Recognition of a bacterial rhodanese domain by a nanobody

An aspartate in a surface loop marked the binding site on this bacterial rhodanese domain-containing protein. The starting nanobody reached it with all three of its binding loops, CDR1, CDR2 and CDR3. The structures and binding effects described here were predicted by a model, and none is an experimental finding.

Target sequence: MANHSDDFLKLAAEAKSRIRQVSPVEAEQLVDQGALLLDVRERDEFERGHLDGATHMSRGILEMHIGELAANKATPIVCYCGGGNRGALAAESLQRMGYTQVVSIEGGLAACNTQKD

Starting nanobody: QVQLVETGGGLVQPGGSLRLSCAASGFTFSNYYVGWARQVPGKGLEWVSYIRYDGTTGYQSSVKGRFTISRDNAKSTVYLQMNSLKPEDTAVYYCARGRPFGPSRGSLSEYSYWGQGTQVTVSS

Folding the sequences together gives this model.
């Protein structure tokens, strides 16, 4: 039996193979040094809680609006979602648009929360 | 470039009040927690207060009930209202931007950018 989540996971795995994933620790360092932190989840998810420093940029509007936040294609960008799949898809899309310093947080928000003491 | 500029320090008598301001630039102010710390003469730097993007606040026990932190995101400014001031509140007060990801907010190691400080002196 095939379902939508199997196809989605395959797509996300392909994206992960083409982009750089970083640990929550490395992601925090990049953002602290000036990288743009994008929460690519939906607004209701963002409003229920998000990483400090994050700008909301739903995957559905990302390509249309990223230039307003990052006109320079060399801008360092860190993408995340809840579990890491949507973040990887976002990072891959931005790389295809010519952004040269895009990463995704491996394990997403969940991984960021579990590293906290 | 991240910049934080404190104003509002000065000389005040015990029991008096002061309001500190910190103007922030070079980052998306509304997305970050920000806070205050102070360097008390003869002591190390100590955390005073924080405020998060969602309005959540925290205070050091010695100032709770006397100090109030607030923020105005439209002006990219954080404030510290200091009431019922005591001689032991004499210090250089620093504004600070928190690290992203929001770990412990009452620890000095969780702040990555600092202002130049403003002197507060509480004396007769």
């Amino acid at each position: 039996m095939a379902n939508h989540s199997d196809d989605f996971l395959k797509l996300a795995a392909e994206a992960k193979s083409r982009i750089r994933q970083v640990s929550p620790v490395e992601a925090e360092q990049l953002v602290d040094q000036g990288a743009l932190l994008l929460d690519v989840r939906e607004r209701d998810e963002f409003e229920r809680g998000h990483l400090d420093g994050a700008t909301h940029m739903s995957r559905g509007i990302l390509e249309m609006h990223i230039g307003e936040l990052a006109a320079n294609k060399a801008t360092p960008i860190v993408c995340y979602c809840g579990g890491g799949n949507r973040g990887a898809l976002a990072a891959e899309s931005l790389q295809r648009m010519g952004y040269t310093q895009v990463v995704s947080i491996e394990g997403g928000l969940a991984a960021c929360n579990t590293q906290k003491d | 470039q991240v910049q934080l500029v404190e104003t509002g320090g000065g000389l005040v008598q015990p029991g008096g009040s002061l309001r500190l301001s910190c103007a922030a630039s070079g980052f998306t102010f509304s997305n970050y927690y920000v806070g205050w710390a102070r360097q008390v003469p003869g002591k190390g730097l100590e955390w005073v207060s924080y405020i998060r993007y969602d309005g959540t606040t925290g205070y050091q026990s010695s100032v709770k009930g006397r100090f109030t932190i607030s923020r105005d995101n439209a002006k990219s400014t954080v404030y510290l209202q200091m009431n019922s001031l005591k001689p032991e509140d004499t210090a250089v007060y620093y504004c600070a931007r928190g690290r992203p990801f929001g770990p412990s907010r009452g620890s000095l190691s969780e702040y990555s950018y600092w202002g130049q400080g403003t002197q507060v002196t509480v004396s007769s």

Residues are numbered sequentially along each chain, not by an antibody scheme. The target's aspartate, Asp52, formed a salt bridge with binder Arg52 and lay against binder Tyr33 and Tyr53. On a nearby helix, target Asp32 paired with binder Arg97 and Arg99 and was hydrogen-bonded to binder Ser112. Every substitution was made in the binder, starting from the best design so far, called the template.

1. Pro103→Lys replaced a CDR3 proline that only grazed target Lys116. The variant was predicted to bind about as well, and the template was kept. The new lysine lay against Lys116, but contact between like-charged side chains probably offered little.

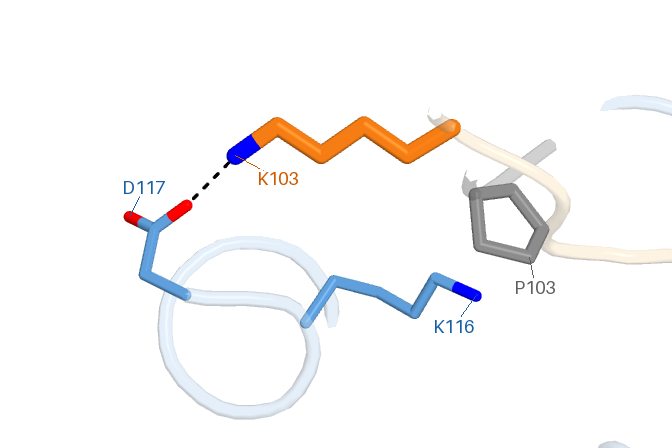
Pro103→Lys near target Lys116 and Asp117, with the old side chain in gray, the new one in orange and target residues in blue. These views use one predicted model apiece and draw its polar contacts as dashes; the text counts only contacts that most of the models share.

2. Pro100→Lys + Arg105→Asn changed CDR3, where the proline rested on target Glu28, Val31 and Asp32 and the arginine brushed Lys116. The model indicated a greatly weakened interface, and the pair was dropped. The variant could not be placed reliably on the target. Losing the rigid proline may have unsettled the loop, although neither substitution was tested alone.

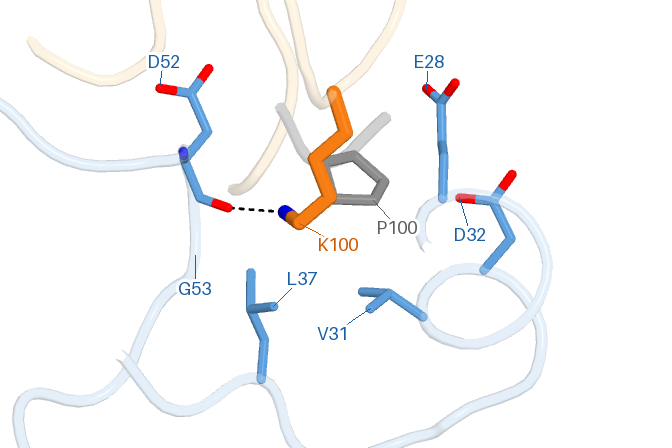
Pro100→Lys with target Glu28, Val31, Asp32 and Asp52.

3. Phe101→Lys removed a CDR3 ring that sat among target Pro24, Ala27, Glu28, Leu37, Leu51, Ile105 and Cys112. Predicted engagement of the target waned sharply, and the template stood. No dependable binding geometry emerged, plausibly because this largely nonpolar pocket could not compensate for burying a charge.

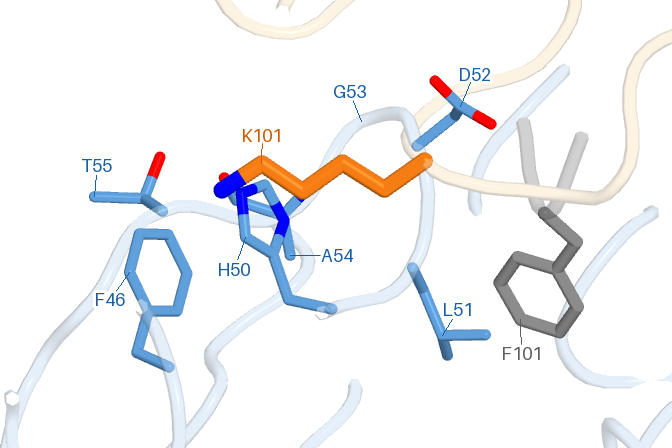
Phe101→Lys laid onto the earlier design's pose, near target His50, Leu51 and Asp52.

4. Thr28→Ile altered a CDR1 residue with no steady target contact. Interaction was predicted to be favoured, and the variant became the template. The isoleucine lightly touched target Leu36 and Thr55, perhaps adding nonpolar cover at the rim of the site. Elsewhere, binder Pro103 settled against target Lys116 and binder Tyr113 against Asp32, while binder Tyr53 and Gly102 lost hydrogen bonds.

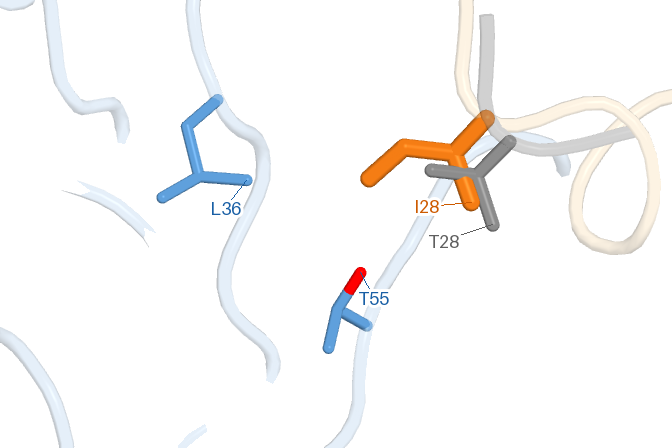
Thr28→Ile beside target Leu36 and Thr55.

5. Phe101→Glu put an acid in place of the ring held by target Leu37, Leu51, Ile105 and their neighbours. Predicted recognition was far poorer than in the template, so phenylalanine stayed. The model found no convincing arrangement for the complex. A carboxylate would be costly to strip of water here and might also be repelled by target Glu28.

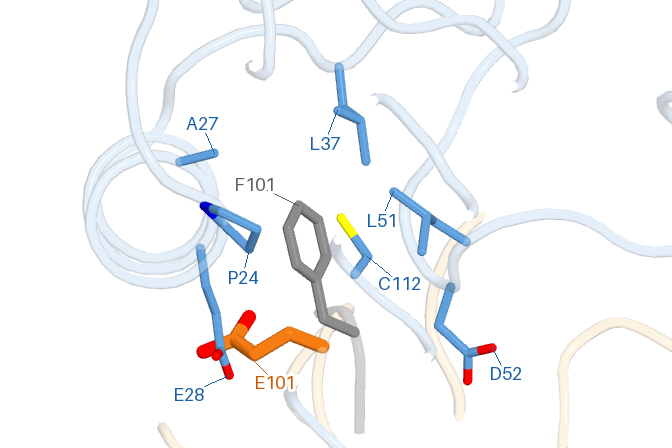
Phe101→Glu laid onto the earlier design's pose, among target Glu28, Leu37 and Leu51.

6. Pro103→Lys was tried again, now with Ile28 present and the proline resting on target Lys116. The variant was predicted to bind better and became the template. Lys103 hydrogen-bonded to the backbone of target Cys112 and Asn113 and lay along Asn113 and Gln115, while binder Gly102 regained its bond to Asp52. An ammonium group suits the exposed carbonyls at a helix end, but the contrast with round 1 suggested that reaching them depended on the rest of the design.

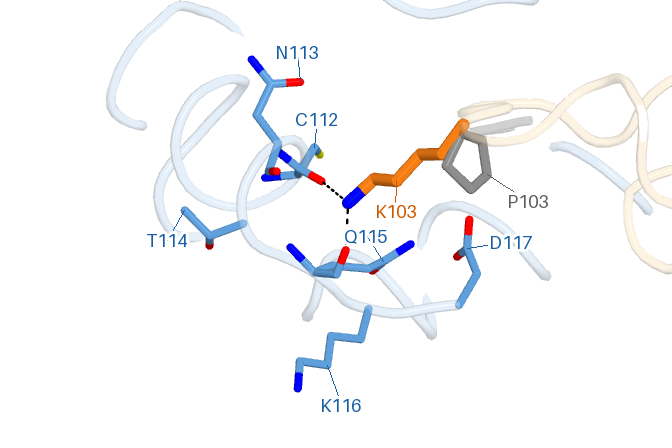
Pro103→Lys beside target Cys112, Asn113 and Gln115.

7. Tyr53→His changed a CDR2 residue that covered target His50 and Asp52 and hydrogen-bonded to the His50 backbone. The model indicated a weaker interface, and tyrosine was retained. Histidine exchanged those contacts for a hydrogen bond to Asp52, which apparently did not repay the loss of the larger ring's packing.

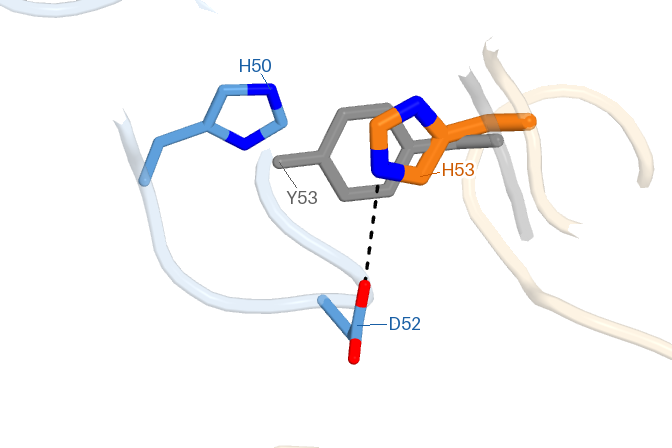
Tyr53→His with target His50 and Asp52.

8. Lys103→Glu reversed the charge of the side chain bonded to the backbone of target Cys112 and Asn113. Computed engagement waned, and lysine stayed. Glutamate made no lasting contact, consistent with its inability to donate hydrogen bonds to carbonyl oxygens.

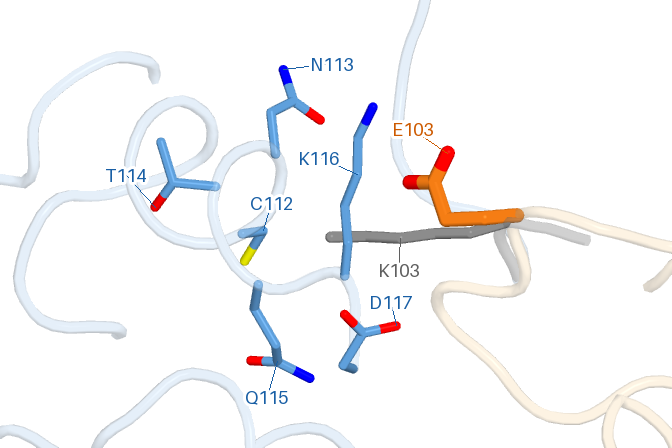
Lys103→Glu near target Cys112, Asn113 and Gln115.

9. Phe101→His + Tyr113→Arg replaced both the ring in the target's pocket and a CDR3 tyrosine bonded to the backbone of target Asp32. Interaction was predicted to be strongly disfavoured, and the pair was discarded. No trustworthy complex was obtained. Histidine may have been too polar for the pocket, but its effect could not be separated from that of the arginine.

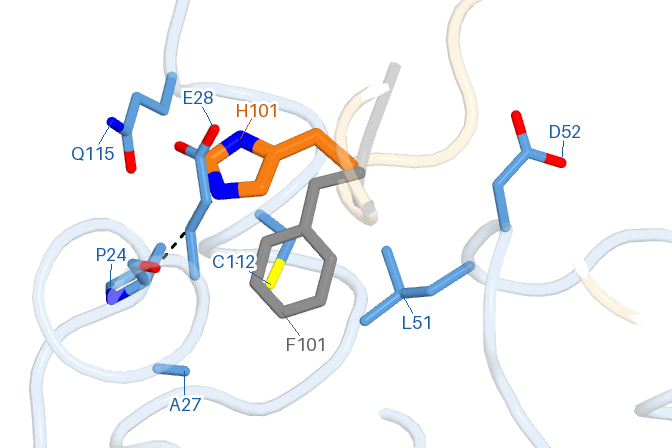
Phe101→His among target Pro24, Ala27, Leu51 and Cys112.

10. Phe101→Val put a smaller nonpolar side chain in place of the same pocket-filling ring. Predicted recognition was poorer than in the template, which was kept. Valine still met target Ala27, Glu28 and Cys112 but no longer reached Pro24, Leu37, Leu51 or Ile105. The loss was milder than with lysine or glutamate, suggesting that nonpolar character preserved the binding mode while bulk was needed to fill the pocket.

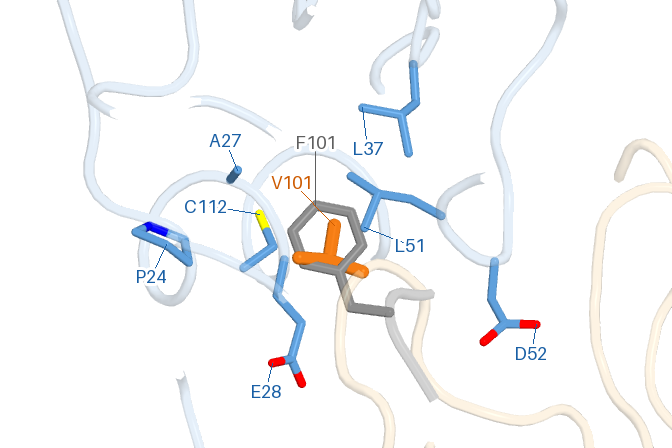
Phe101→Val among target Ala27, Glu28, Leu37 and Cys112.

11. Tyr32→Phe + Leu108→Thr changed a CDR1 ring lying on target Gly53 and a CDR3 leucine without steady target contact. The variant was predicted to bind better and became the template. Phe32 still lay on Gly53, and Thr108 found no regular partner. Binder Arg99 gained packing against target Glu28, and the backbone bonds from binder Phe101 and Gly102 to target Asp52 gave way to one from Pro100. These shifts did not clearly explain the gain, and neither substitution could be credited alone.

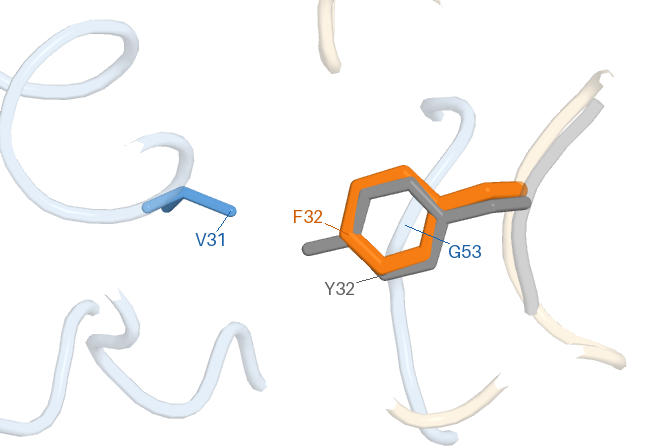
Tyr32→Phe beside target Val31 and Gly53.

12. Tyr53→Gln removed the aromatic ring lying over target His50 and Asp52. According to the model, this weakened the interface severely, and the template was unchanged. Glutamine hydrogen-bonded to Asp52 but lost the packing, and binder Asn31, Arg99 and Pro100 also gave up contacts. Together with round 7, this implied that a broad ring mattered more than a polar bond to the aspartate.

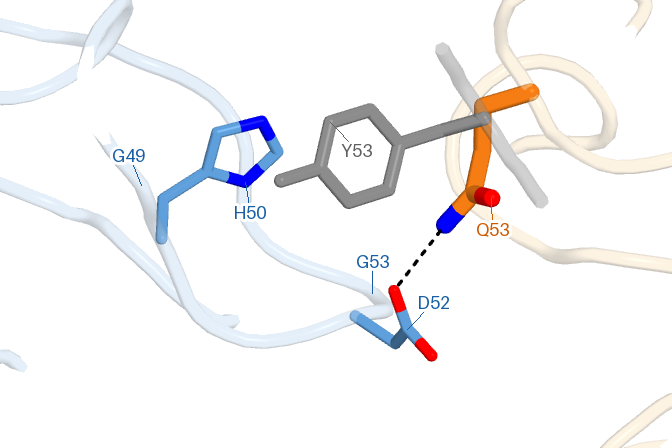
Tyr53→Gln with target Gly49, His50, Asp52 and Gly53.

13. Ile28→Thr + Lys103→Gly replaced the isoleucine that skimmed target Leu36 and Thr55 and the lysine bonded to target Cys112 and Asn113. Predicted engagement waned, and neither change was carried forward. Neither new residue held a steady contact. Both losses may have contributed, as each removed a residue that had earlier brought a gain.

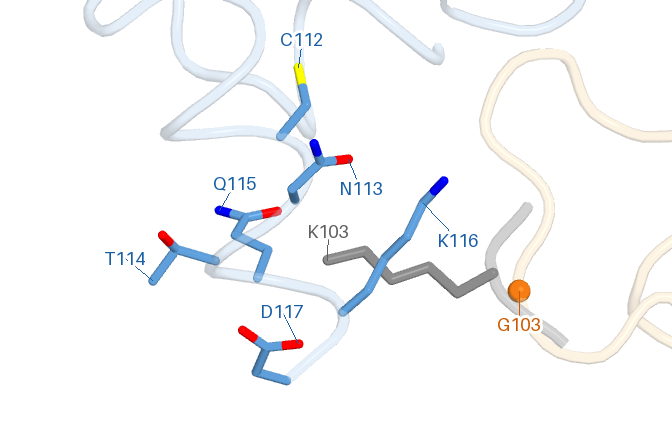
Lys103→Gly near target Cys112, Asn113 and Gln115.

14. Asn31→His + Phe101→Tyr altered a CDR1 asparagine hydrogen-bonded to target Gly53, Ala54 and Thr55 and added a hydroxyl to the ring in the pocket. Interaction was expected to be heavily disfavoured, and the template stood. The binder's position on the target was left uncertain. A buried hydroxyl, broken asparagine bonds or both could have been responsible.

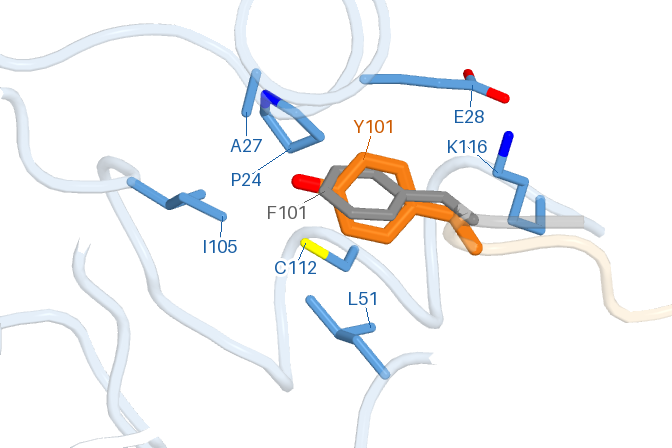
Phe101→Tyr among target Pro24, Leu51, Ile105 and Cys112.

15. Tyr113→Gly deleted a side chain that leaned on target Asp32 and bonded to its backbone. Modelled recognition was far poorer than in the template, and tyrosine stayed. Glycine made no stable contact, binder Tyr53 lost its packing against target Asp52, and binder Lys103 lost its bond to Cys112. The tyrosine therefore seemed to brace the wider interface.

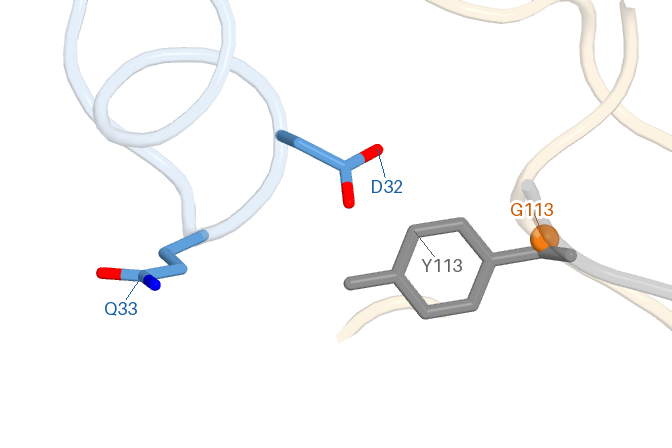
Tyr113→Gly beside target Asp32 and Gln33.

16. Asn31→His, this time alone, replaced the amide bonded to target Gly53, Ala54 and Thr55. The variant was predicted to bind far worse and was set aside. Histidine kept the main-chain bond to Gly53 and touched Gly53 and Thr55, but the side-chain hydrogen bonds vanished, as did a salt bridge from binder Arg105 to target Asp52. The ring probably could not match the amide's geometry. This substitution could account for much of round 14, leaving the effect of Tyr101 unresolved.

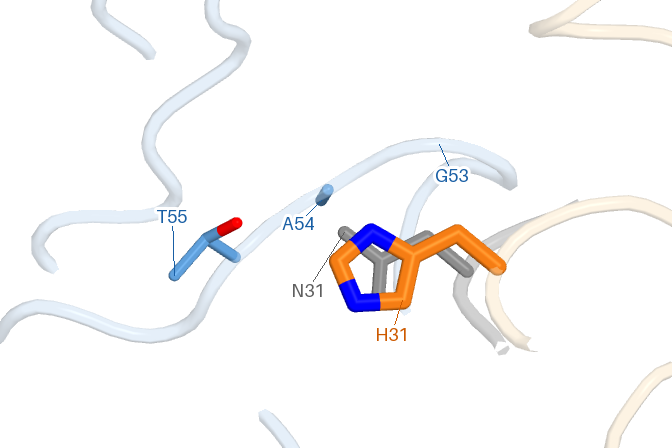
Asn31→His with target Gly53, Ala54 and Thr55.

17. Arg99→Lys exchanged a CDR3 arginine that now lay against target Glu28 and formed a salt bridge with it. The model rated the interface about equally strong, and the template was kept. Lysine made only glancing contact with target Glu28, Asp32 and Asp52, so a positive charge near these acids may have sufficed without a fixed pairing.

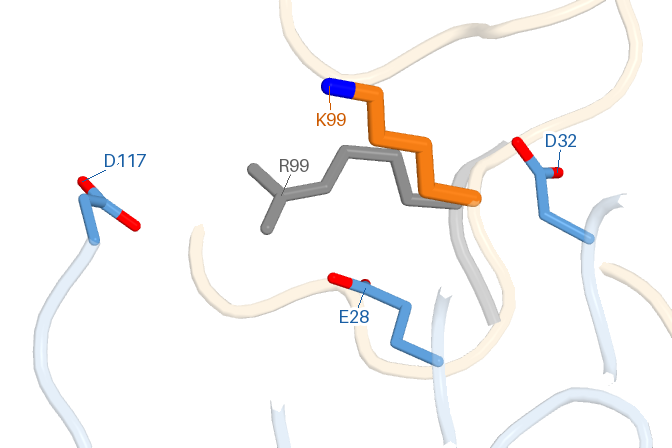
Arg99→Lys near target Glu28, Asp32 and Asp117.

18. Arg99→His placed a shorter, mostly neutral side chain where the arginine paired with target Glu28. Predicted engagement waned, and arginine was retained. Histidine still rested on Glu28 but formed no salt bridge, supporting the inference that charge mattered more than packing here.

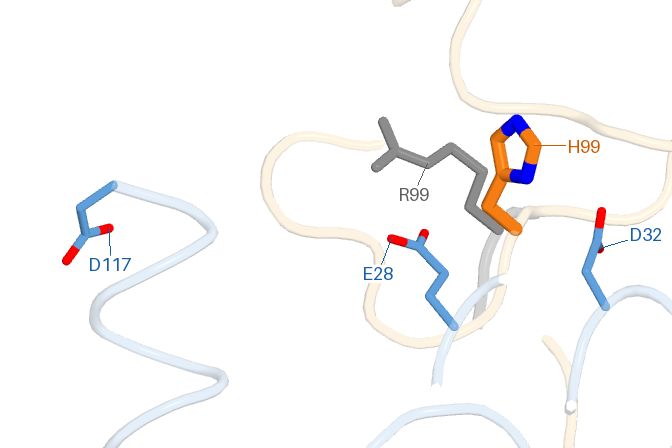
Arg99→His near target Glu28, Asp32 and Asp117.

The best design was the template from round 11, carrying Thr28→Ile + Tyr32→Phe + Pro103→Lys + Leu108→Thr. It was predicted to bind far better than the starting nanobody, and its interface was modelled with confidence.

Final nanobody: QVQLVETGGGLVQPGGSLRLSCAASGFIFSNFYVGWARQVPGKGLEWVSYIRYDGTTGYQSSVKGRFTISRDNAKSTVYLQMNSLKPEDTAVYYCARGRPFGKSRGSTSEYSYWGQGTQVTVSS

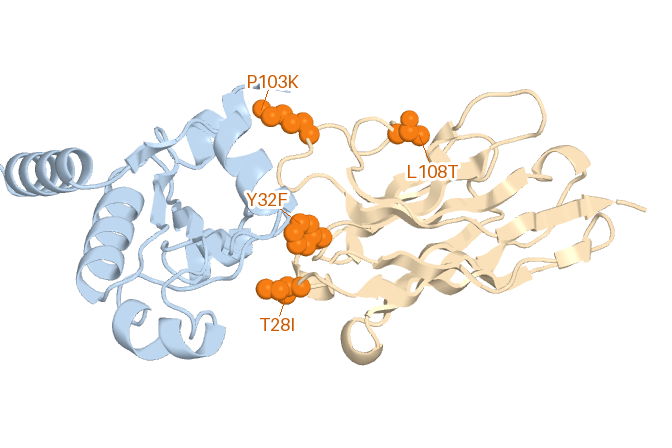
The final complex, with the target in pale blue, the binder in pale orange and side chains that differ from the start as orange spheres.

The predictions favoured a binder that filled the target's nonpolar pocket with a large hydrophobic ring, Phe101, and met the loop around target Asp52 with a compact amide, Asn31, and a broad aromatic side chain, Tyr53. Along the acidic helix bearing target Glu28 and Asp32, they favoured binder Tyr113, arginine or lysine at position 99, and probably Pro100. Binder Arg52 and Arg97 formed salt bridges in both the starting and final designs but were never varied. At the rim, Ile28 helped, as did Lys103 once Ile28 was present, while Phe32 and Thr108 were supported only as a pair. The changes to avoid, by these predictions, were a charged or small side chain at binder position 101, histidine at 31 or 99, histidine or glutamine at 53, an acid at 103, and removal of the side chain at 113.